# Fitting a minibinder to a DNA repair methyltransferase

How can a small helical protein cover a surface that mixes positive charges, exposed backbone and nonpolar patches? This site on methylated-DNA--[protein]-cysteine S-methyltransferase from Rhizobium poses that problem, since a binder must shield greasy groups from water while leaving polar ones with partners.

Target sequence: MMPANSHGGTVKKVTLLTEHLSTPIGTLILFSEEDGTLRLADWEDLSERMNKLLIRHFGINGLINRAINQRSPSHEALEAYFDGDLNALANVRVKTSGTPFQIKVWEQLCLIPPGSTISYAELALRVGNPAGTRAVGAANGANFINIVVPCHRVIGSDASLTGYGSGLSRKRWLLDHENGAKLLFV

Starting binder, 63 residues: NEIELLLEMDPEFKKLFEALLEEREENREEAKGLPPEERKEYEEYDDEVFARFIREYIELKRQ

A model of the two together, with the target as the first chain:
């Protein structure tokens, strides 16, 4: 298994093309490669976390060489998702990087359809490590392609909405949206 | 050494270094639920994140 971008030497320029998408639950920042492959999607108001994710997965290059982008296929798909077309995300190309364990977890997340949830314990079973609920929770929380890789669809065994780094109100909203429930704002 | 000097003299390096160190400690604690081979791979990946940061920061400062 090959860790991402572990080579030494000179700093390479890497262009992540940046877009802002307004949603009912905040502004989502999208980072794509030039071919449209989505590499990161995170919330504007969580910029410190977003910067850490950029460093973790792209090194300092992810902080240094960014450009404003036009509308990508992932931008259009996410707009359709928020407008109610829950299957619009099916054709979004993503590219993740991480440990073999993280990749297994994120692959299993992508198998959870909109409107469905599983527990952290069930996710641990699906990745072949039933004793590893804490590690699965950590990998779930390390997801850096929000919504398209649906970490929000994993809940506690008592149906609690624990462990969502983008905020429990966003998790509730996304789950309600996917179940067709009306938006509940007090 | 060069890392010690940066920690002492460069507040932004210190902030980022300490954040990455804290994250590595949390990841190591959470990785204890993995089988030994997977835990080792997880920890090695996370250590490389840390090492890459140091290498790239030092290289950037020399430019």
């Amino acid at each position: 298994m090959m860790p991402a971008n572990s080579h030494g030497g000179t700093v390479k320029k890497v262009t992540l093309l940046t877009e802002h998408l307004s949603t009912p639950i905040g502004t989502l920042i999208l980072f794509s490669e030039e071919d449209g492959t989505l590499r990161l999607a995170d919330w504007e108001d969580l910029s410190e976390r977003m910067n850490k994710l950029l460093i973790r997965h792209f090194g300092i290059n992810g902080l240094i060489n960014r450009a404003i982008n036009q509308r990508s296929p992932s931008h259009e798909a996410l707009e359709a998702y928020f407008d109610g077309d829950l299957n619009a995300l099916a054709n979004v190309r993503v590219k993740t990087s991480g440990t073999p364990f993280q990749i297994k977890v994120w692959e299993q997340l992508c198998l959870i359809p909109p409107g469905s949830t599983i527990s952290y314990a069930e996710l641990a079973l699906r990745v072949g490590n039933p004793a590893g609920t804490r590690a699965v929770g950590a990998a779930n929380g390390a997801n850096f392609i929000n919504i398209v890789v649906p970490c929000h669809r994993v809940i506690g065994s008592d149906a609690s909405l624990t462990g969502y780094g983008s905020g429990l109100s966003r998790k509730r909203w996304l789950l309600d949206h996917e179940n067709g429930a009306k938006l509940l704002f007090v | 050494n060069e890392i010690e000097l940066l920690l002492e003299m460069d507040p932004e390096f210190k902030k980022l270094f300490e954040a990455l160190l804290e994250e590595r400690e949390e990841n190591r604690e959470e990785a204890k639920g993995l089988p030994p081979e997977e835990r080792k791979e997880y920890e090695e990946y996370d250590d490389e994140v840390f090492a890459r940061f140091i290498r790239e920061y030092i290289e950037l400062k020399r430019q």

All structures and outcomes here come from computation, and none from experiment. Each mutant is built from the incumbent, the best design so far, and compared with it. Mutations are always in the binder.

## Helix 2 and the following loop

What does E to D at position 23, in helix 2, do?

Result: Predicted affinity increases greatly, and this mutant becomes the incumbent. E23 only grazes target R56, whereas D23 forms a salt bridge with target K52. The shorter side chain probably places the same negative charge more usefully. Binder Y45 also gains packing against target H57.

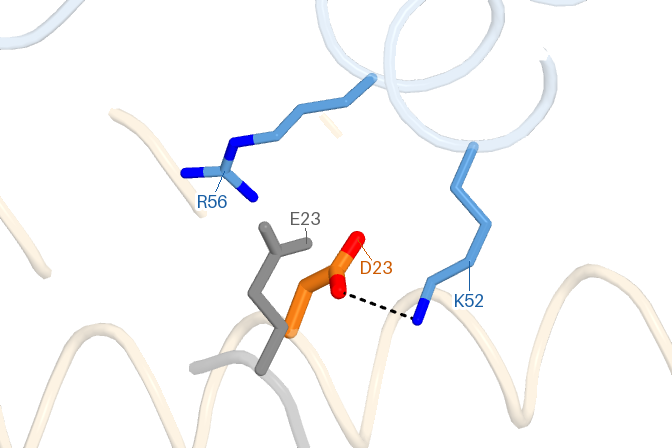
E to D at position 23 near target K52 and R56, with the old side chain gray, the new one orange and target residues blue. These views use one predicted model apiece and draw its polar contacts as dashes; the discussion ignores those that don't recur across predictions.

What follows from L to N at position 20, in helix 2, with L to M at position 34, in the loop?

Result: The pair is strongly disfavored by the calculation. In the incumbent, L20 has no consistent target contact, while L34 rests against target F101 and A135. The mutant cannot be placed reliably on the target, so contacts cannot explain the loss.

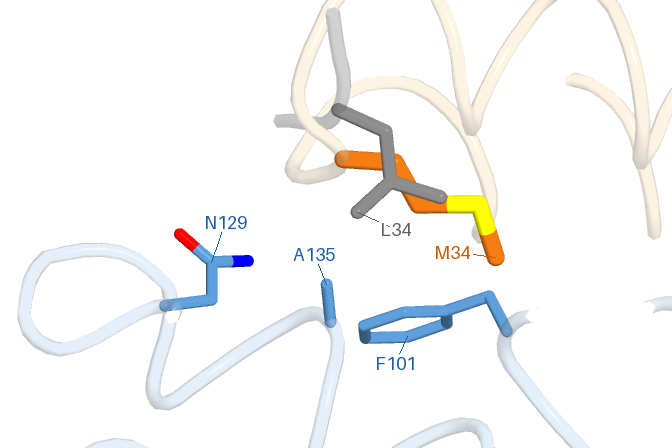
L to M at position 34, with target F101, N129 and A135.

## The central face and its flanks

How do Y to K at position 42 and Y to D at position 45, both in helix 3, fare?

Result: Predicted binding is weaker. Y42 lies against target T99, F101 and Q102; K42 keeps only T99 and brings its positive charge near target R56. D45 forms a salt bridge with R56 and a hydrogen bond to target H7, but loses the ring's contacts with H57 and G98. The new polar links apparently cannot repay the lost aromatic packing.

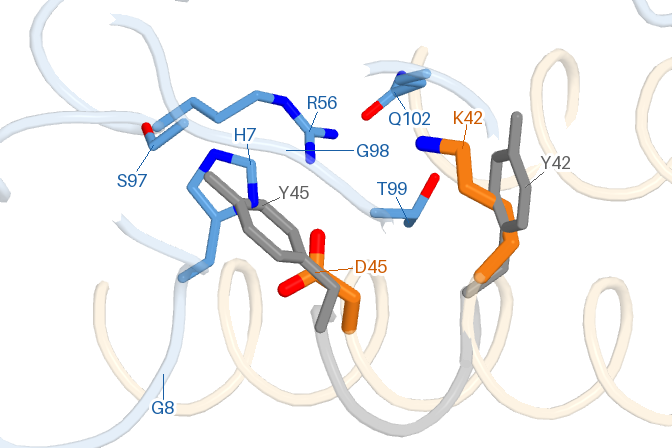
Y to K at position 42 and Y to D at position 45, with target H7, R56, G98, T99 and Q102.

What about N to D at position 27, in helix 2, with L to Y at position 34?

Result: The mutant underperforms badly in silico. D27 turns a glancing contact with target R56 into a salt bridge. However, Y34 keeps only target A135, and both it and binder Y42 lose target F101. The larger side chain may fit this nonpolar patch poorly.

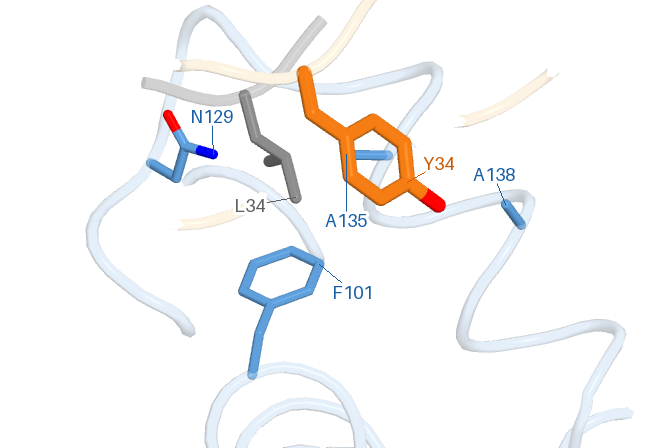
L to Y at position 34, with target F101, A135 and A138.

What comes of R to Y at position 55 with E to T at position 59, late in helix 3?

Result: The pair is predicted to be neutral, and the incumbent stays. R55 packs against target V11 and E59 brushes it, while neither replacement holds a lasting contact. This edge seems to contribute little.

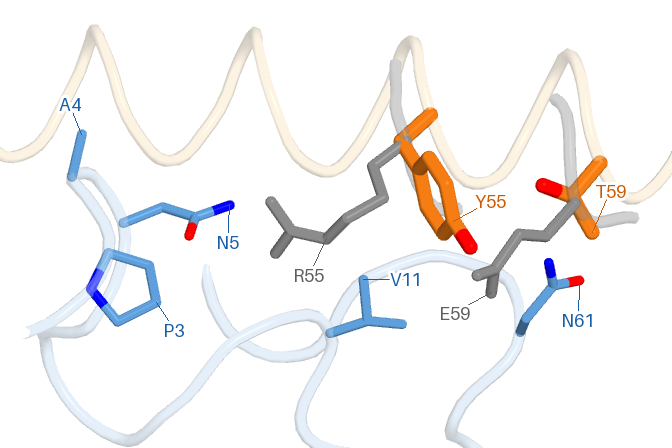
R to Y at position 55 and E to T at position 59, with target V11 and N61.

How does E to D at position 30, in helix 2, combine with E to R at position 48, in helix 3?

Result: The calculation favors this mutant, and both mutations carry forward. D30 sits against target A138, as E30 does. Position 48 trades packing on target M2 for a faint contact with H7. These contacts explain little, and neither mutation can be credited alone.

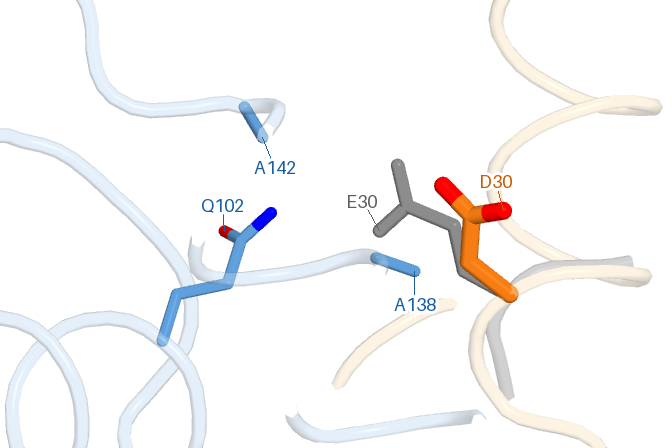
E to D at position 30, with target Q102, A138 and A142.

What happens with L to F at position 34 and F to M at position 53, in helix 3?

Result: Predicted affinity decreases sharply. No dependable binding arrangement emerges to compare with L34 on target F101 and A135, or F53 lightly touching target I55 and I60. Three different replacements of L34 now appear in large losses, though always alongside another mutation.

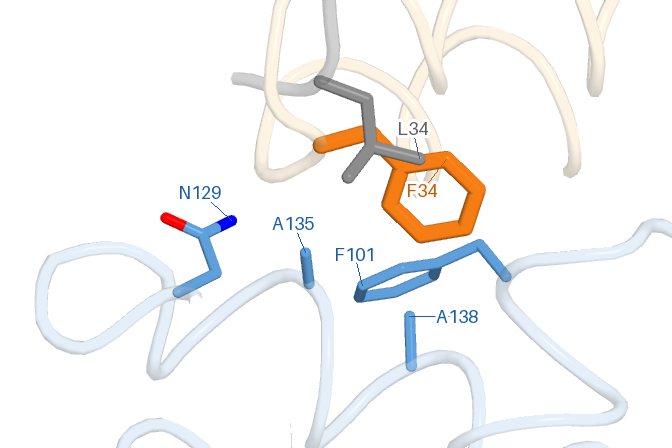
L to F at position 34, with target F101, A135 and A138.

## Along helix 3

What is the effect of Y to V at position 42 with R to F at position 52?

Result: Predicted binding is much weaker. The small V42 hardly reaches target T99 and gives up F101 and Q102. F52 keeps the packing on target V11, F58 and G59 and adds M2, but its ring cannot supply arginine's hydrogen bond to the backbone of target R56. Either loss could matter.

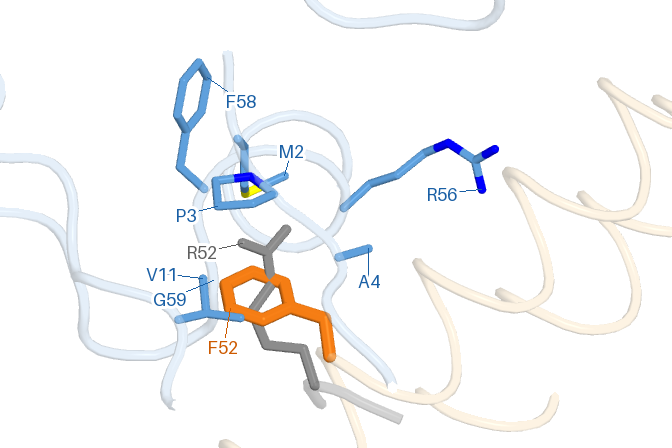
R to F at position 52, with target M2, V11, R56, F58 and G59.

How do E to V at position 41 and R to W at position 48 perform?

Result: They are predicted to be strongly deleterious. V41 retains little of glutamate's packing on target P100. Where R48 skims target H7, W48 lies against M2 and P3, and binder Y45 loses target H57. New contact with the target's N-terminus seems poor compensation.

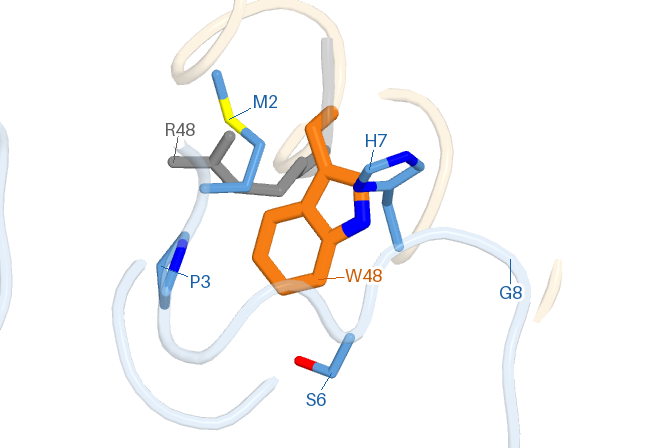
R to W at position 48, with target M2, P3 and H7.

## The loop and the helices on either side

What do K to Y at position 32, in the loop, and Y to F at position 57, in helix 3, do?

Result: Predicted affinity is essentially unchanged, so neither is kept. Both K32 and Y32 merely brush target R134 and A135, although binder E29 loses its salt bridge with R134. F57 packs against target I60 as tyrosine does, suggesting that the hydroxyl is dispensable.

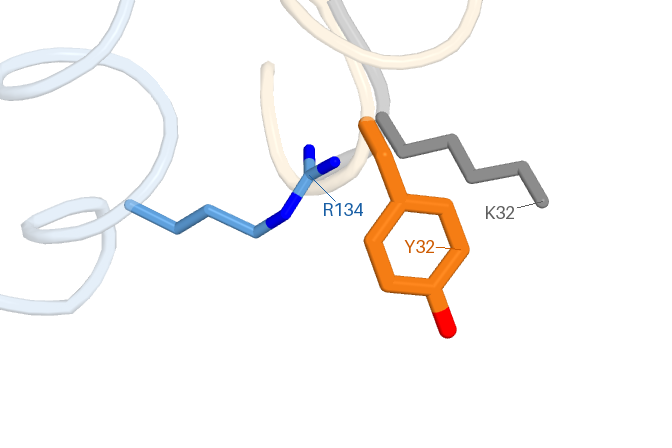
K to Y at position 32, with target R134.

What about D to I at position 23 with Y to Q at position 45?

Result: The calculation strongly disfavors the pair, and the complex cannot be modelled with confidence. The mutations remove an acid near target R56 and a ring that covers target R56, H57, G98 and T99. Their separate costs are unknown.

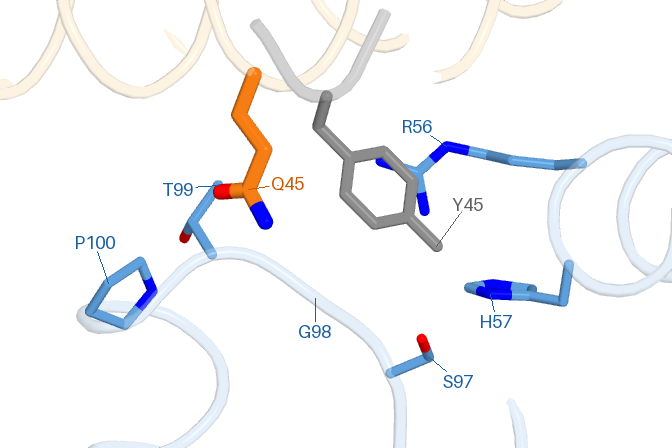
Y to Q at position 45, with target R56, H57, G98 and T99.

How does E to I at position 41 fare alone?

Result: Predicted affinity falls steeply. I41 still packs against target P100, but binder Y45 loses its packing on target R56 and its hydrogen bond to H57. Isoleucine, like the valine tried here, is uncharged and branches beside the backbone. Either feature might unsettle helix 3.

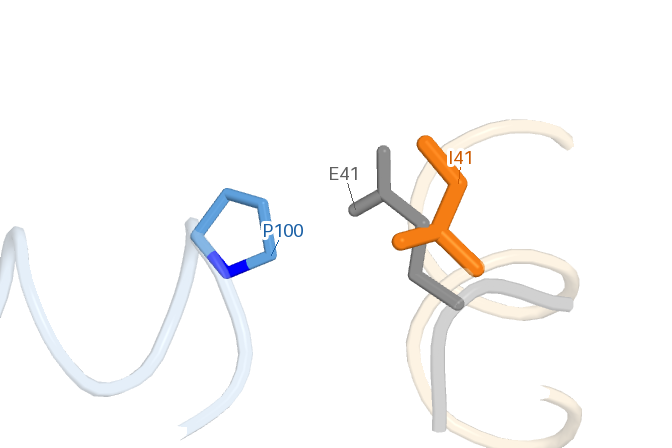
E to I at position 41, with target P100.

What follows from K to Q at position 32 with D to Q at position 46, in helix 3?

Result: This mutant underperforms in silico. Position 32 stays marginal, with Q32 just grazing target A135. Neutral Q46 loses aspartate's salt bridge with target R56. That is the likelier cause, even though binder D23 now pairs with R56.

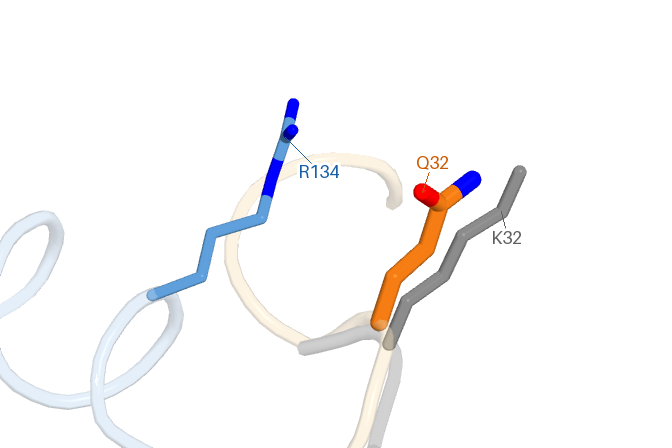
K to Q at position 32, with target R134.

## Helices 2 and 3 across the central face

What comes of A to M at position 19, in helix 2, with Y to F at position 45?

Result: Predicted binding is stronger, and this mutant becomes the incumbent. The longer M19 packs against target K52, which alanine scarcely reaches. F45 gives up the hydrogen bond to target H57 but keeps all four packing partners. Binder D23 gains a salt bridge with target R56, and binder E26 one with K52. Better enclosure of that lysine may help, but neither mutation is tested alone.

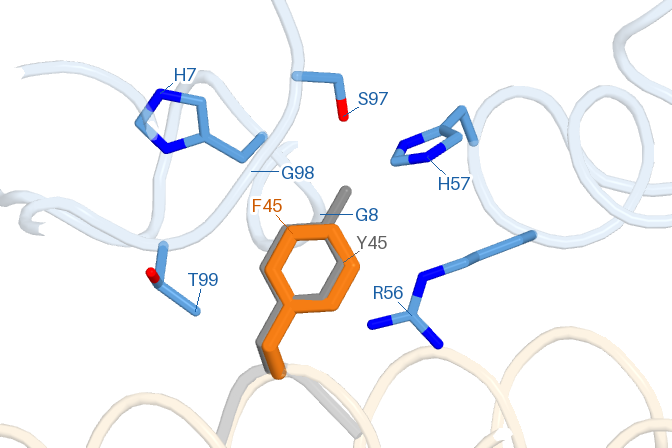
Y to F at position 45, with target R56, H57, G98 and T99.

What does Y to R at position 42 do alone?

Result: It is predicted to be highly deleterious. R42 keeps target T99 but loses F101 and Q102, and binder F45 loses target H57. Lysine and valine here lose the same two partners, suggesting that this patch needs the breadth of a ring.

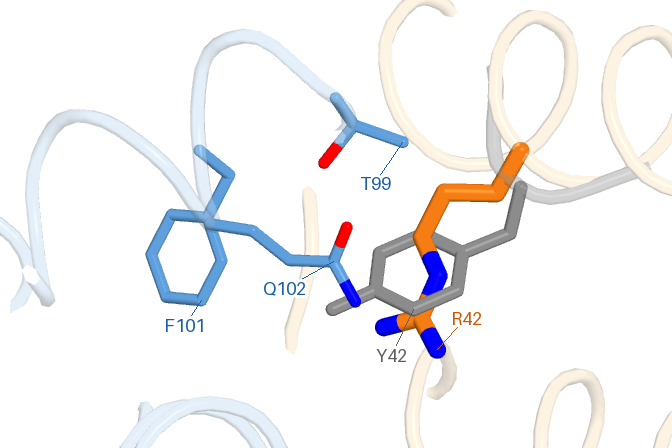
Y to R at position 42, with target T99, F101 and Q102.

## The whole interface

The best design carries M19, D23, D30, F45 and R48. It far outperforms the start in silico, and its interface is modelled with confidence.

Final binder: NEIELLLEMDPEFKKLFEMLLEDREENREDAKGLPPEERKEYEEFDDRVFARFIREYIELKRQ

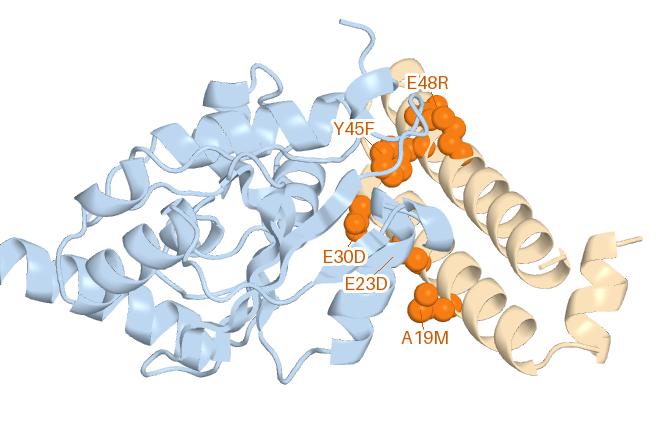
The final complex, with the target pale blue, the binder pale orange and side chains that differ from the start as orange spheres.

The predictions favor a center of two binder rings: Y42 against target T99, F101 and Q102, and F45 against target R56, H57, G98 and T99. Around it they favor acids facing the target's positive charges, with D23 and E26 at K52, and D23 and D46 at R56. M19 adds nonpolar cover for target K52.

On one flank, the calculations support keeping binder L34 on target F101 and A135, and E41 beside target P100. On the other, binder R52 and E56 hydrogen bond to exposed target backbone, while F53, Y57 and L60 gather around target I60. Binder positions 32, 55 and 59 appear more tolerant.

The predictions argue against basic or small residues at binder position 42 and against valine or isoleucine at 41. Less directly, since those mutations come in pairs, they disfavor losing the ring at 45, the acid at 46 or the leucine at 34.